Biochemist: The target is an ABM domain-containing protein from an Alphaproteobacteria bacterium.

Target sequence: MYQVTITNTFPSDSDCDMFIMVLQQQWPNFINRLPEARMDIFRSEKDQNVMQASWTFQSKEQAAEMQAIADHIILPYRKKLMPKVVRFEGEFVATVSESEN

Starting nanobody, numbered sequentially along the chain: EVQLQESGGGLVQAGGSLRLSCAASGRTDDIILMGWFRQAPGKEREFVAEIFLEGGLTYYADSVKGRFTISRDNAKNTVYLQMNSLKPEDTAVYYCAAYDVFRGGYSYWGQGTQVTVSS

Co-folded model of the target and the binder:
Amino acid sequence: MYQVTITNTFPSDSDCDMFIMVLQQQWPNFINRLPEARMDIFRSEKDQNVMQASWTFQSKEQAAEMQAIADHIILPYRKKLMPKVVRFEGEFVATVSESEN
Amino acid sequence: EVQLQESGGGLVQAGGSLRLSCAASGRTDDIILMGWFRQAPGKEREFVAEIFLEGGLTYYADSVKGRFTISRDNAKNTVYLQMNSLKPEDTAVYYCAAYDVFRGGYSYWGQGTQVTVSS
């Protein structure tokens, strides 16, 4: 299991609104190419021009496949909206949950 | 403002081959992907194959994988669907479609070309 988290800071709240809409419009057409991958979209509580796309993949190779698709369907919008981007990538280490009786 | 023109359909015996062509014209700058869909009588239009116009990444429906090949001629703004080992179940109207990145979907469609596979 592999995670990619992309935090985008946009010049305006409206640009952030548009990008969130674009993700929801574009990715349903392609996400079936990424078996068992999941993207969750979060918006910053304090800063309405900040959002985060949080991806969970089966592998690092699947994350690379996601990026190849995104270079076609998302990158053109990034060039128009010009967010500042912070990226995290990592392999799964552990889940912490309460003990079962 | 993108126009798509299909050609190459026809009647063929089972086990035979056909090659479909789709020429794109007009304002193609925002087209990132072209594909083929088909519709048999009484059924919904279904995805067949697609190709990204840069990099050439392809995807196929399971029902045609290994038998059909999508390809592109960048010089002619044309995509092809090579259909081998044809079955009666492949009988349909085949549509070319183009995906406009800023409209977020397959926004342009050809008129369709009939493919009929006889037993």

Structural biologist: Every structure and change in binding here is a model's prediction, not a measurement.

Biochemist: The first round is Y99F, in the binder's CDR3. Y99 hydrogen-bonds to the target's Q26 and N29 and packs against N29 and F30. Would you keep it or drop it?

Structural biologist: Drop it; predicted binding suffers, and no reliable pose emerges. Phenylalanine keeps the ring but lacks the hydroxyl, which probably helps anchor the starting design among those target amides.

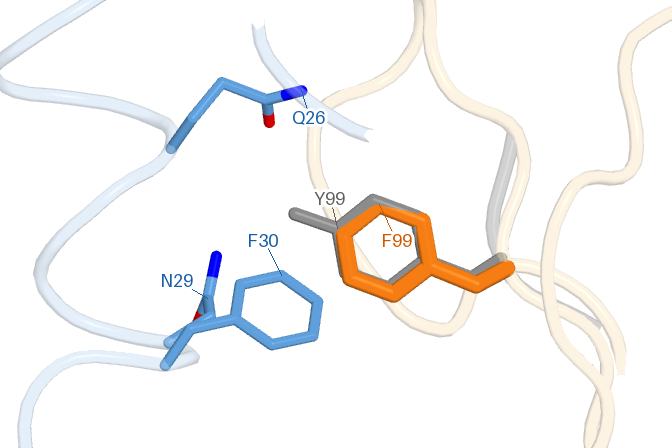
Y99F beside target Q26, N29 and F30, with the old side chain gray, the new one orange and target residues blue. Only one of the repeated predictions is pictured each time, with dashes for its possible hydrogen bonds; only those that persist from model to model count as bonds in the text.

Biochemist: In CDR1, I32 rests against the target's H72 and I73. Is I32S deleterious?

Structural biologist: No, it is predicted to be neutral. Serine gives up I73 but still touches H72 and hydrogen-bonds to it. The binder's F52 and Y59 gain target I69, and its E54 packs against H72, perhaps offsetting the lost hydrophobic contact.

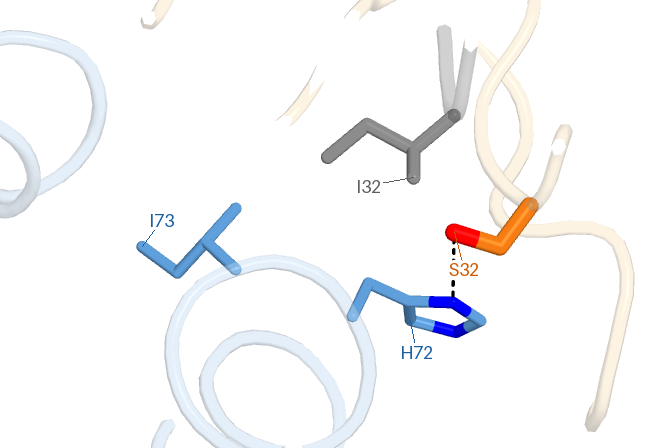
I32S with target H72 and I73.

Biochemist: The binder's F102, in CDR3, lies against target P76, Y77 and K80, with a backbone hydrogen bond to Y77. Is binding better with F102I?

Structural biologist: No, worse in the prediction, which leaves the binder's placement uncertain. A branched side chain probably cannot cover that patch as a flat ring does.

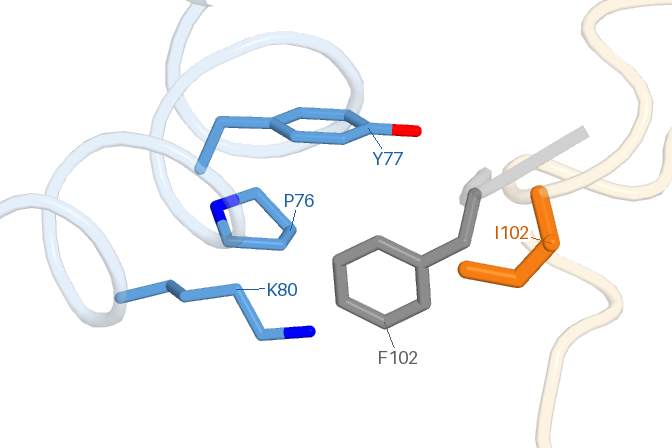
F102I with target P76, Y77 and K80.

Biochemist: Its neighbour V101 makes backbone hydrogen bonds to target Q26 and Y77 and packs against I73 and P76. Is binding preserved, improved or reduced following V101P?

Structural biologist: Sharply reduced, as modelled, with no trustworthy pose. Proline has no backbone NH to donate and restricts the loop's shape, so it likely disrupts that hydrogen bonding.

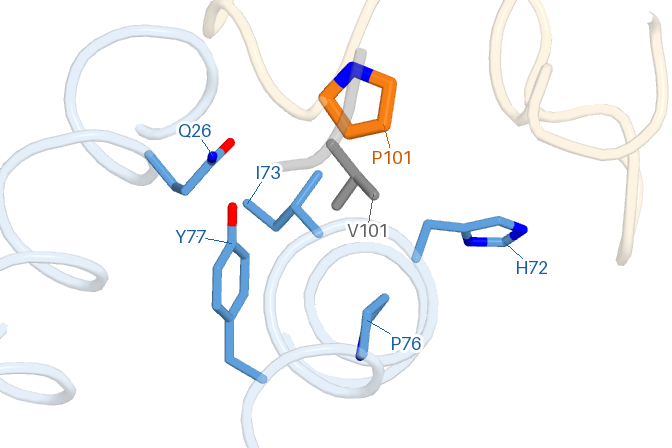
V101P with target Q26, I73, P76 and Y77.

Biochemist: I'm deciding whether to order F102L, replacing the ring that sits on target P76, Y77 and K80. Is it better or worse than the incumbent?

Structural biologist: Worse; expected binding drops, and the complex is again unresolved. Leucine branches farther out than isoleucine, yet hydrophobicity alone seems insufficient here.

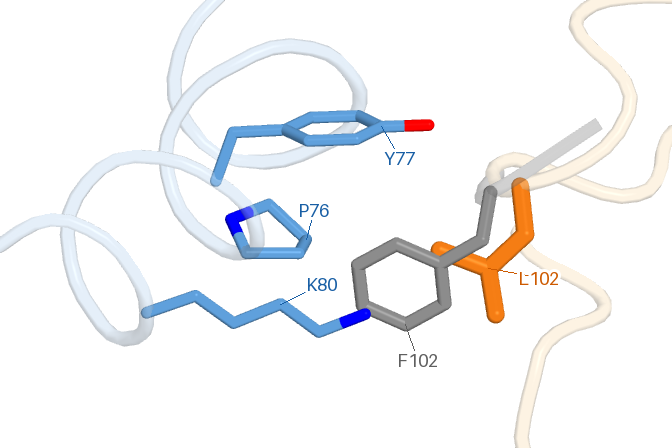
F102L with target P76, Y77 and K80.

Biochemist: G104, in CDR3, has a backbone hydrogen bond to target N29. Keep or drop G104A?

Structural biologist: Keep it; predicted binding improves, making this the incumbent. Alanine retains that bond and adds packing against target Q25 and Q26. The methyl probably fills a small gap on the helix and may also steady the loop.

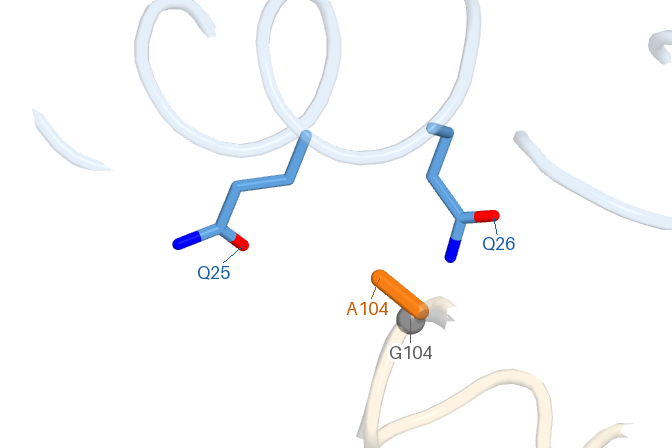
G104A with target Q25 and Q26.

Biochemist: Now E50D, Y99F and V101M together. In CDR2, E50 forms a salt bridge with target R33. Y99 engages target Q26, N29 and F30, and V101 engages Q26, I73, P76 and Y77. Is the combination deleterious?

Structural biologist: No, it is computed as neutral, and the incumbent stays. D50 keeps the salt bridge, F99 packs without hydrogen bonds, and M101 retains only target Q26 and P76. The binder's L57 gains target A68, while its I32 loses H72 and I73 and its F102 loses P76. Y99's hydroxyl thus looks dispensable in some settings, though I can't say whether A104 or the accompanying substitutions compensate.

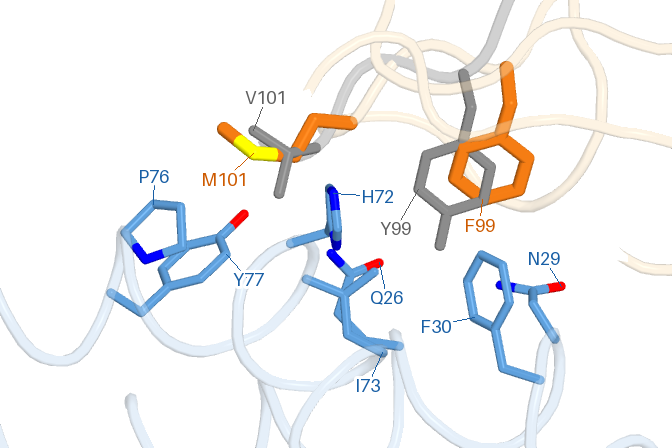
V101M and Y99F with target Q26, N29, F30, I73, P76 and Y77.

Biochemist: F102L returns, now alongside A104. The ring still contacts target P76, Y77 and K80. Does this bind better?

Structural biologist: No, it is predicted to bind worse. This time there is a pose to inspect: leucine only grazes target Y77, and the binder's A104 loses target Q26. The ring may both cover its own patch and position the nearby loop.

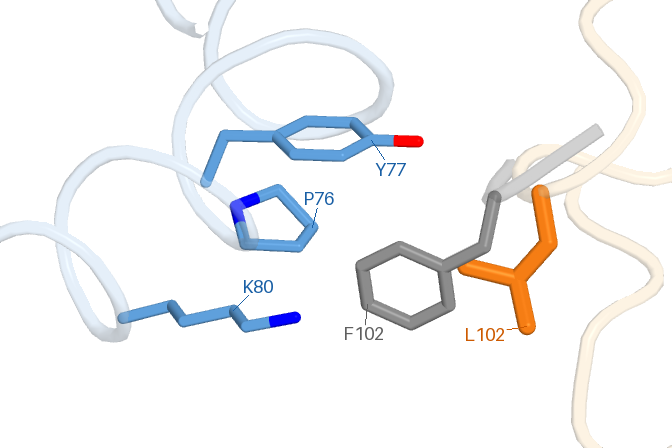
F102L with target P76, Y77 and K80.

Biochemist: The binder's A104 touches target Q25 and Q26, and its backbone bonds to N29. Is binding preserved, improved or reduced with A104V?

Structural biologist: Preserved, in the model. Valine still touches Q25 and Q26, but the backbone bond goes, as does the binder's Y99 packing on target N29. The extra bulk seems to fit without adding anything, so alanine stays.

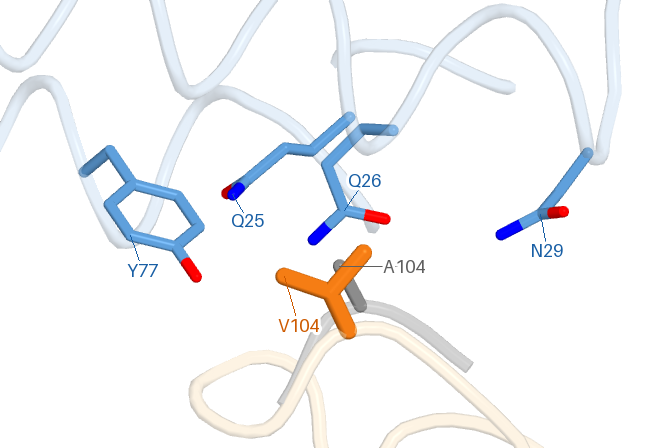
A104V with target Q25, Q26, N29 and Y77.

Biochemist: Should I order V101N? The valine packs against target I73 and P76, with backbone bonds to Q26 and Y77. Better or worse than the incumbent?

Structural biologist: Worse; predicted binding falls. Asparagine keeps the backbone bond to Q26 and adds another hydrogen bond there, but loses I73, P76 and Y77. The binder's F102 also loses target P76 and K80. A polar amide seems a poor trade for nonpolar packing here.

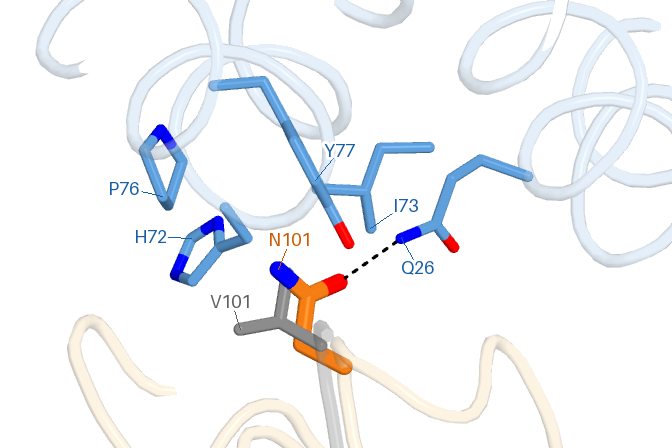
V101N with target Q26, I73, P76 and Y77.

Biochemist: Would you keep or drop F102V, which puts valine where the ring meets target P76, Y77 and K80?

Structural biologist: Drop it; modelled binding suffers. Valine makes only glancing contact with Y77, and the binder's A104 again loses target Q26. As with leucine and isoleucine, the side chain probably lacks the necessary breadth.

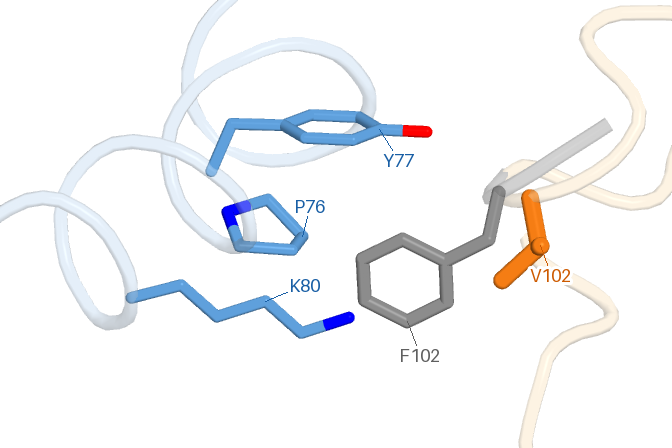
F102V with target P76, Y77 and K80.

Biochemist: Next come V101R, F102Q and A104T. Between them, the old residues contact target Q25, Q26, N29, I73, P76, Y77 and K80. Is this set deleterious?

Structural biologist: Yes, severely so in the prediction, and no convincing complex forms. Making these nonpolar positions polar or charged plausibly undermines CDR3's packing, but no single substitution can be blamed.

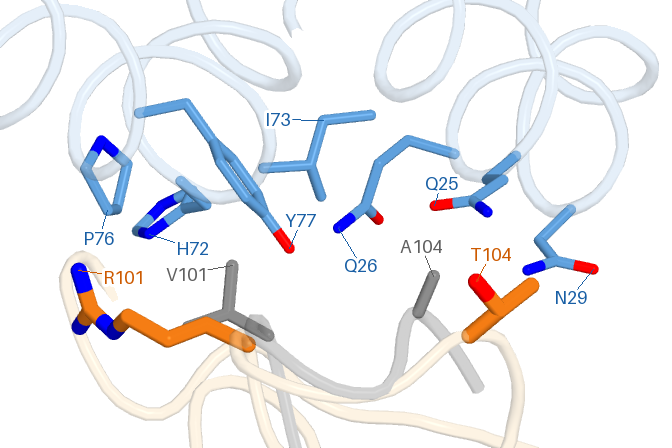
V101R and A104T, laid onto the earlier design's pose, with target Q25, Q26, N29, I73, P76 and Y77.

Biochemist: In CDR1, L33 leans on target F30. Does the binder do better with L33I?

Structural biologist: No, predicted binding is about the same. Isoleucine keeps F30, as suits a hydrophobic residue of equal size. The binder's framework F47 gains target R33 and its F52 gains I69, but that doesn't displace the incumbent.

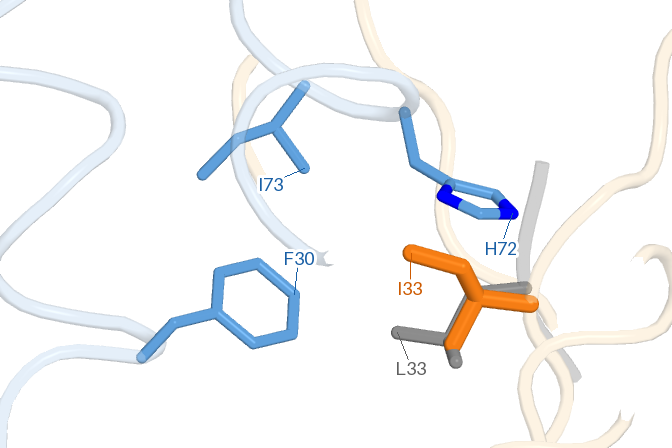
L33I with target F30, H72 and I73.

Biochemist: And I32V, shortening the binder side chain that meets target H72 and I73? Preserved, improved or reduced?

Structural biologist: Improved, by prediction, so V32 joins A104 in the incumbent. Valine keeps H72 and releases I73. The binder's F47, F52 and E54 gain packing on target R33, I69 and H72, respectively. A smaller nonpolar residue may let the binder settle closer, but these gains also appear in neutral variants, so the contacts don't fully explain it.

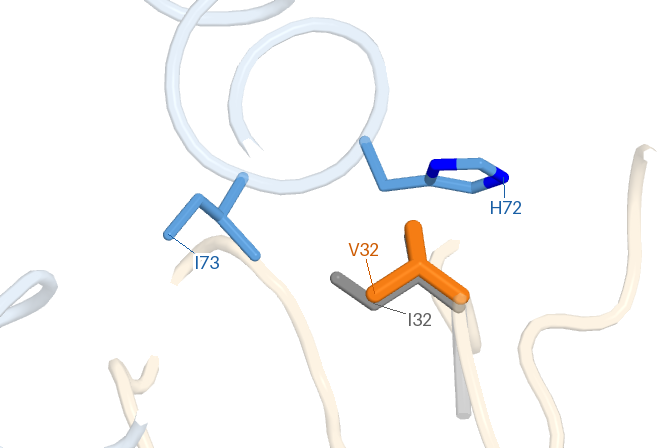
I32V with target H72 and I73.

Biochemist: Consider ordering F52V, Y99I and G105S together. In CDR2, F52 packs against target F30, I69 and H72. Y99 engages target Q26, N29 and F30, while G105 in CDR3 just brushes N29. Better or worse than the incumbent?

Structural biologist: Much worse; expected binding plunges, and the model cannot place the binder reliably. Removing both rings around target F30 could hollow out the interface, though their effects can't be separated from the serine's.

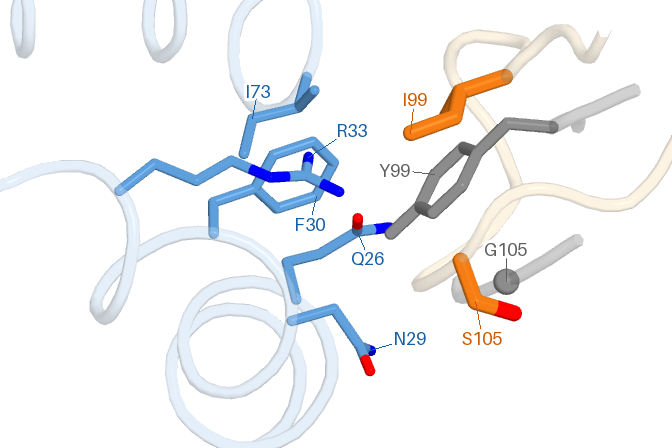
Y99I and G105S with target Q26, N29 and F30.

Biochemist: Keep or drop L33W with F102A and A104S? L33 touches target F30; F102 covers target P76, Y77 and K80; A104 meets target Q25, Q26 and N29.

Structural biologist: Drop it; predicted binding suffers badly, leaving no dependable pose. Losing F102's ring is a likely contributor, given the earlier rounds, but tryptophan's bulk or serine's polarity could also matter.

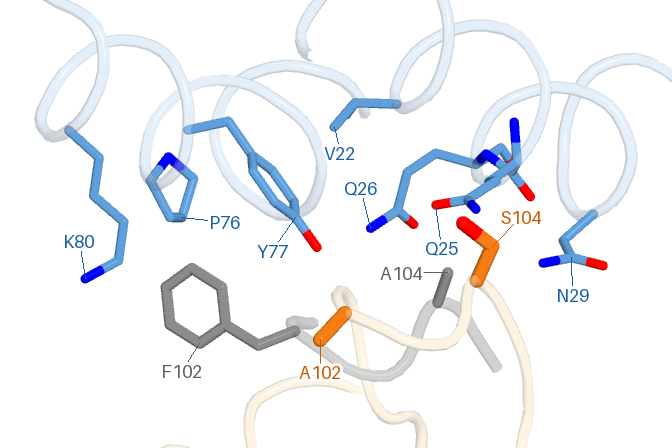
A104S and F102A, laid onto the earlier design's pose, with target Q25, Q26, N29, P76, Y77 and K80.

Biochemist: Is L33F on its own deleterious? It replaces the leucine next to target F30.

Structural biologist: Yes, strongly deleterious as computed, with no credible docking arrangement. Aromatic rings often pair well, but this space probably cannot take anything much larger than leucine.

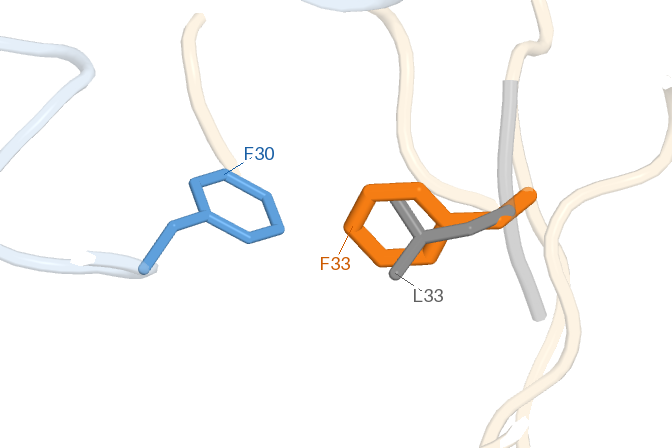
L33F with target F30.

Biochemist: Does the binder do better with L33A, cutting back that same side chain beside target F30?

Structural biologist: No, about the same in the prediction, so leucine stays. Alanine has no lasting target contact, while the binder's L57 picks up target A68. Crowding at position 33 apparently costs more than losing its contact.

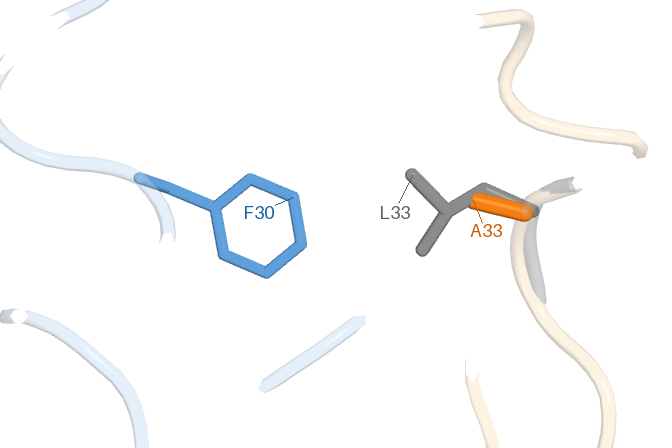
L33A with target F30.

Biochemist: D100E, R103K and S107A all lie in CDR3, and none of the old residues has a persistent target contact in the incumbent. Is binding preserved, improved or reduced?

Structural biologist: Improved, according to the model, and all three are carried forward. The new residues make no persistent target contact either, so contacts don't explain the gain. Charges are conserved, and a change in loop shape is possible, but no substitution can be credited individually.

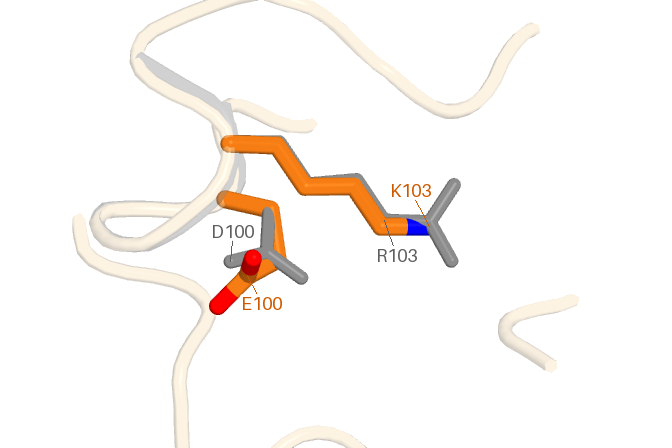
D100E and R103K, with no target residue close enough to be drawn.

Biochemist: Which design is best overall?

Structural biologist: The one carrying I32V, D100E, R103K, G104A and S107A. It is predicted to bind far better than the start, with a confidently modelled interface.

Final sequence: EVQLQESGGGLVQAGGSLRLSCAASGRTDDIVLMGWFRQAPGKEREFVAEIFLEGGLTYYADSVKGRFTISRDNAKNTVYLQMNSLKPEDTAVYYCAAYEVFKAGYAYWGQGTQVTVSS

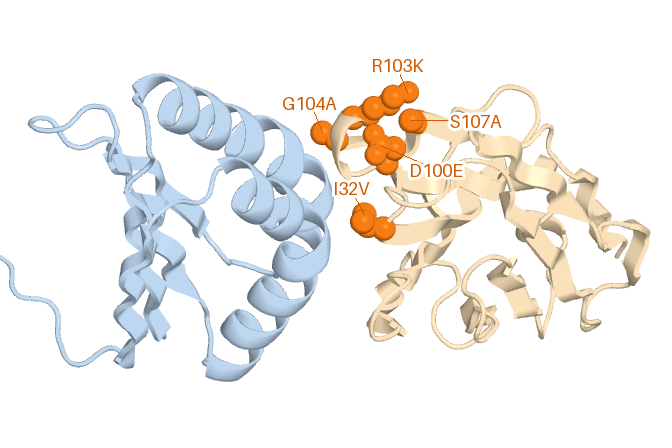
The whole final complex, with the target pale blue, the binder pale orange and side chains that differ from the start as orange spheres.

Biochemist: So what does this target want from a binder?

Structural biologist: The predictions favor close packing on its helices, led by CDR3. They favor phenylalanine at binder position 102, across target P76, Y77 and K80. Position 101 suits a nonpolar residue such as valine, against target I73 and P76, with its backbone free to hydrogen-bond. Alanine at 104 covers target Q25 and Q26, and tyrosine is the safer choice at 99, beside target Q26, N29 and F30.

In CDR1, they favor valine at 32 against target H72, and a small or medium aliphatic residue at 33. In CDR2, the best model has an acid at 50 paired with target R33, F52 against target F30, I69 and H72, E54 against target H72, and Y59 against target R33, E65 and I69, though none of those positions is tested alone.

The predictions argue against aliphatic replacements at 102, proline or asparagine at 101, a bulky ring at 33, and removing the rings at 52 and 99 together.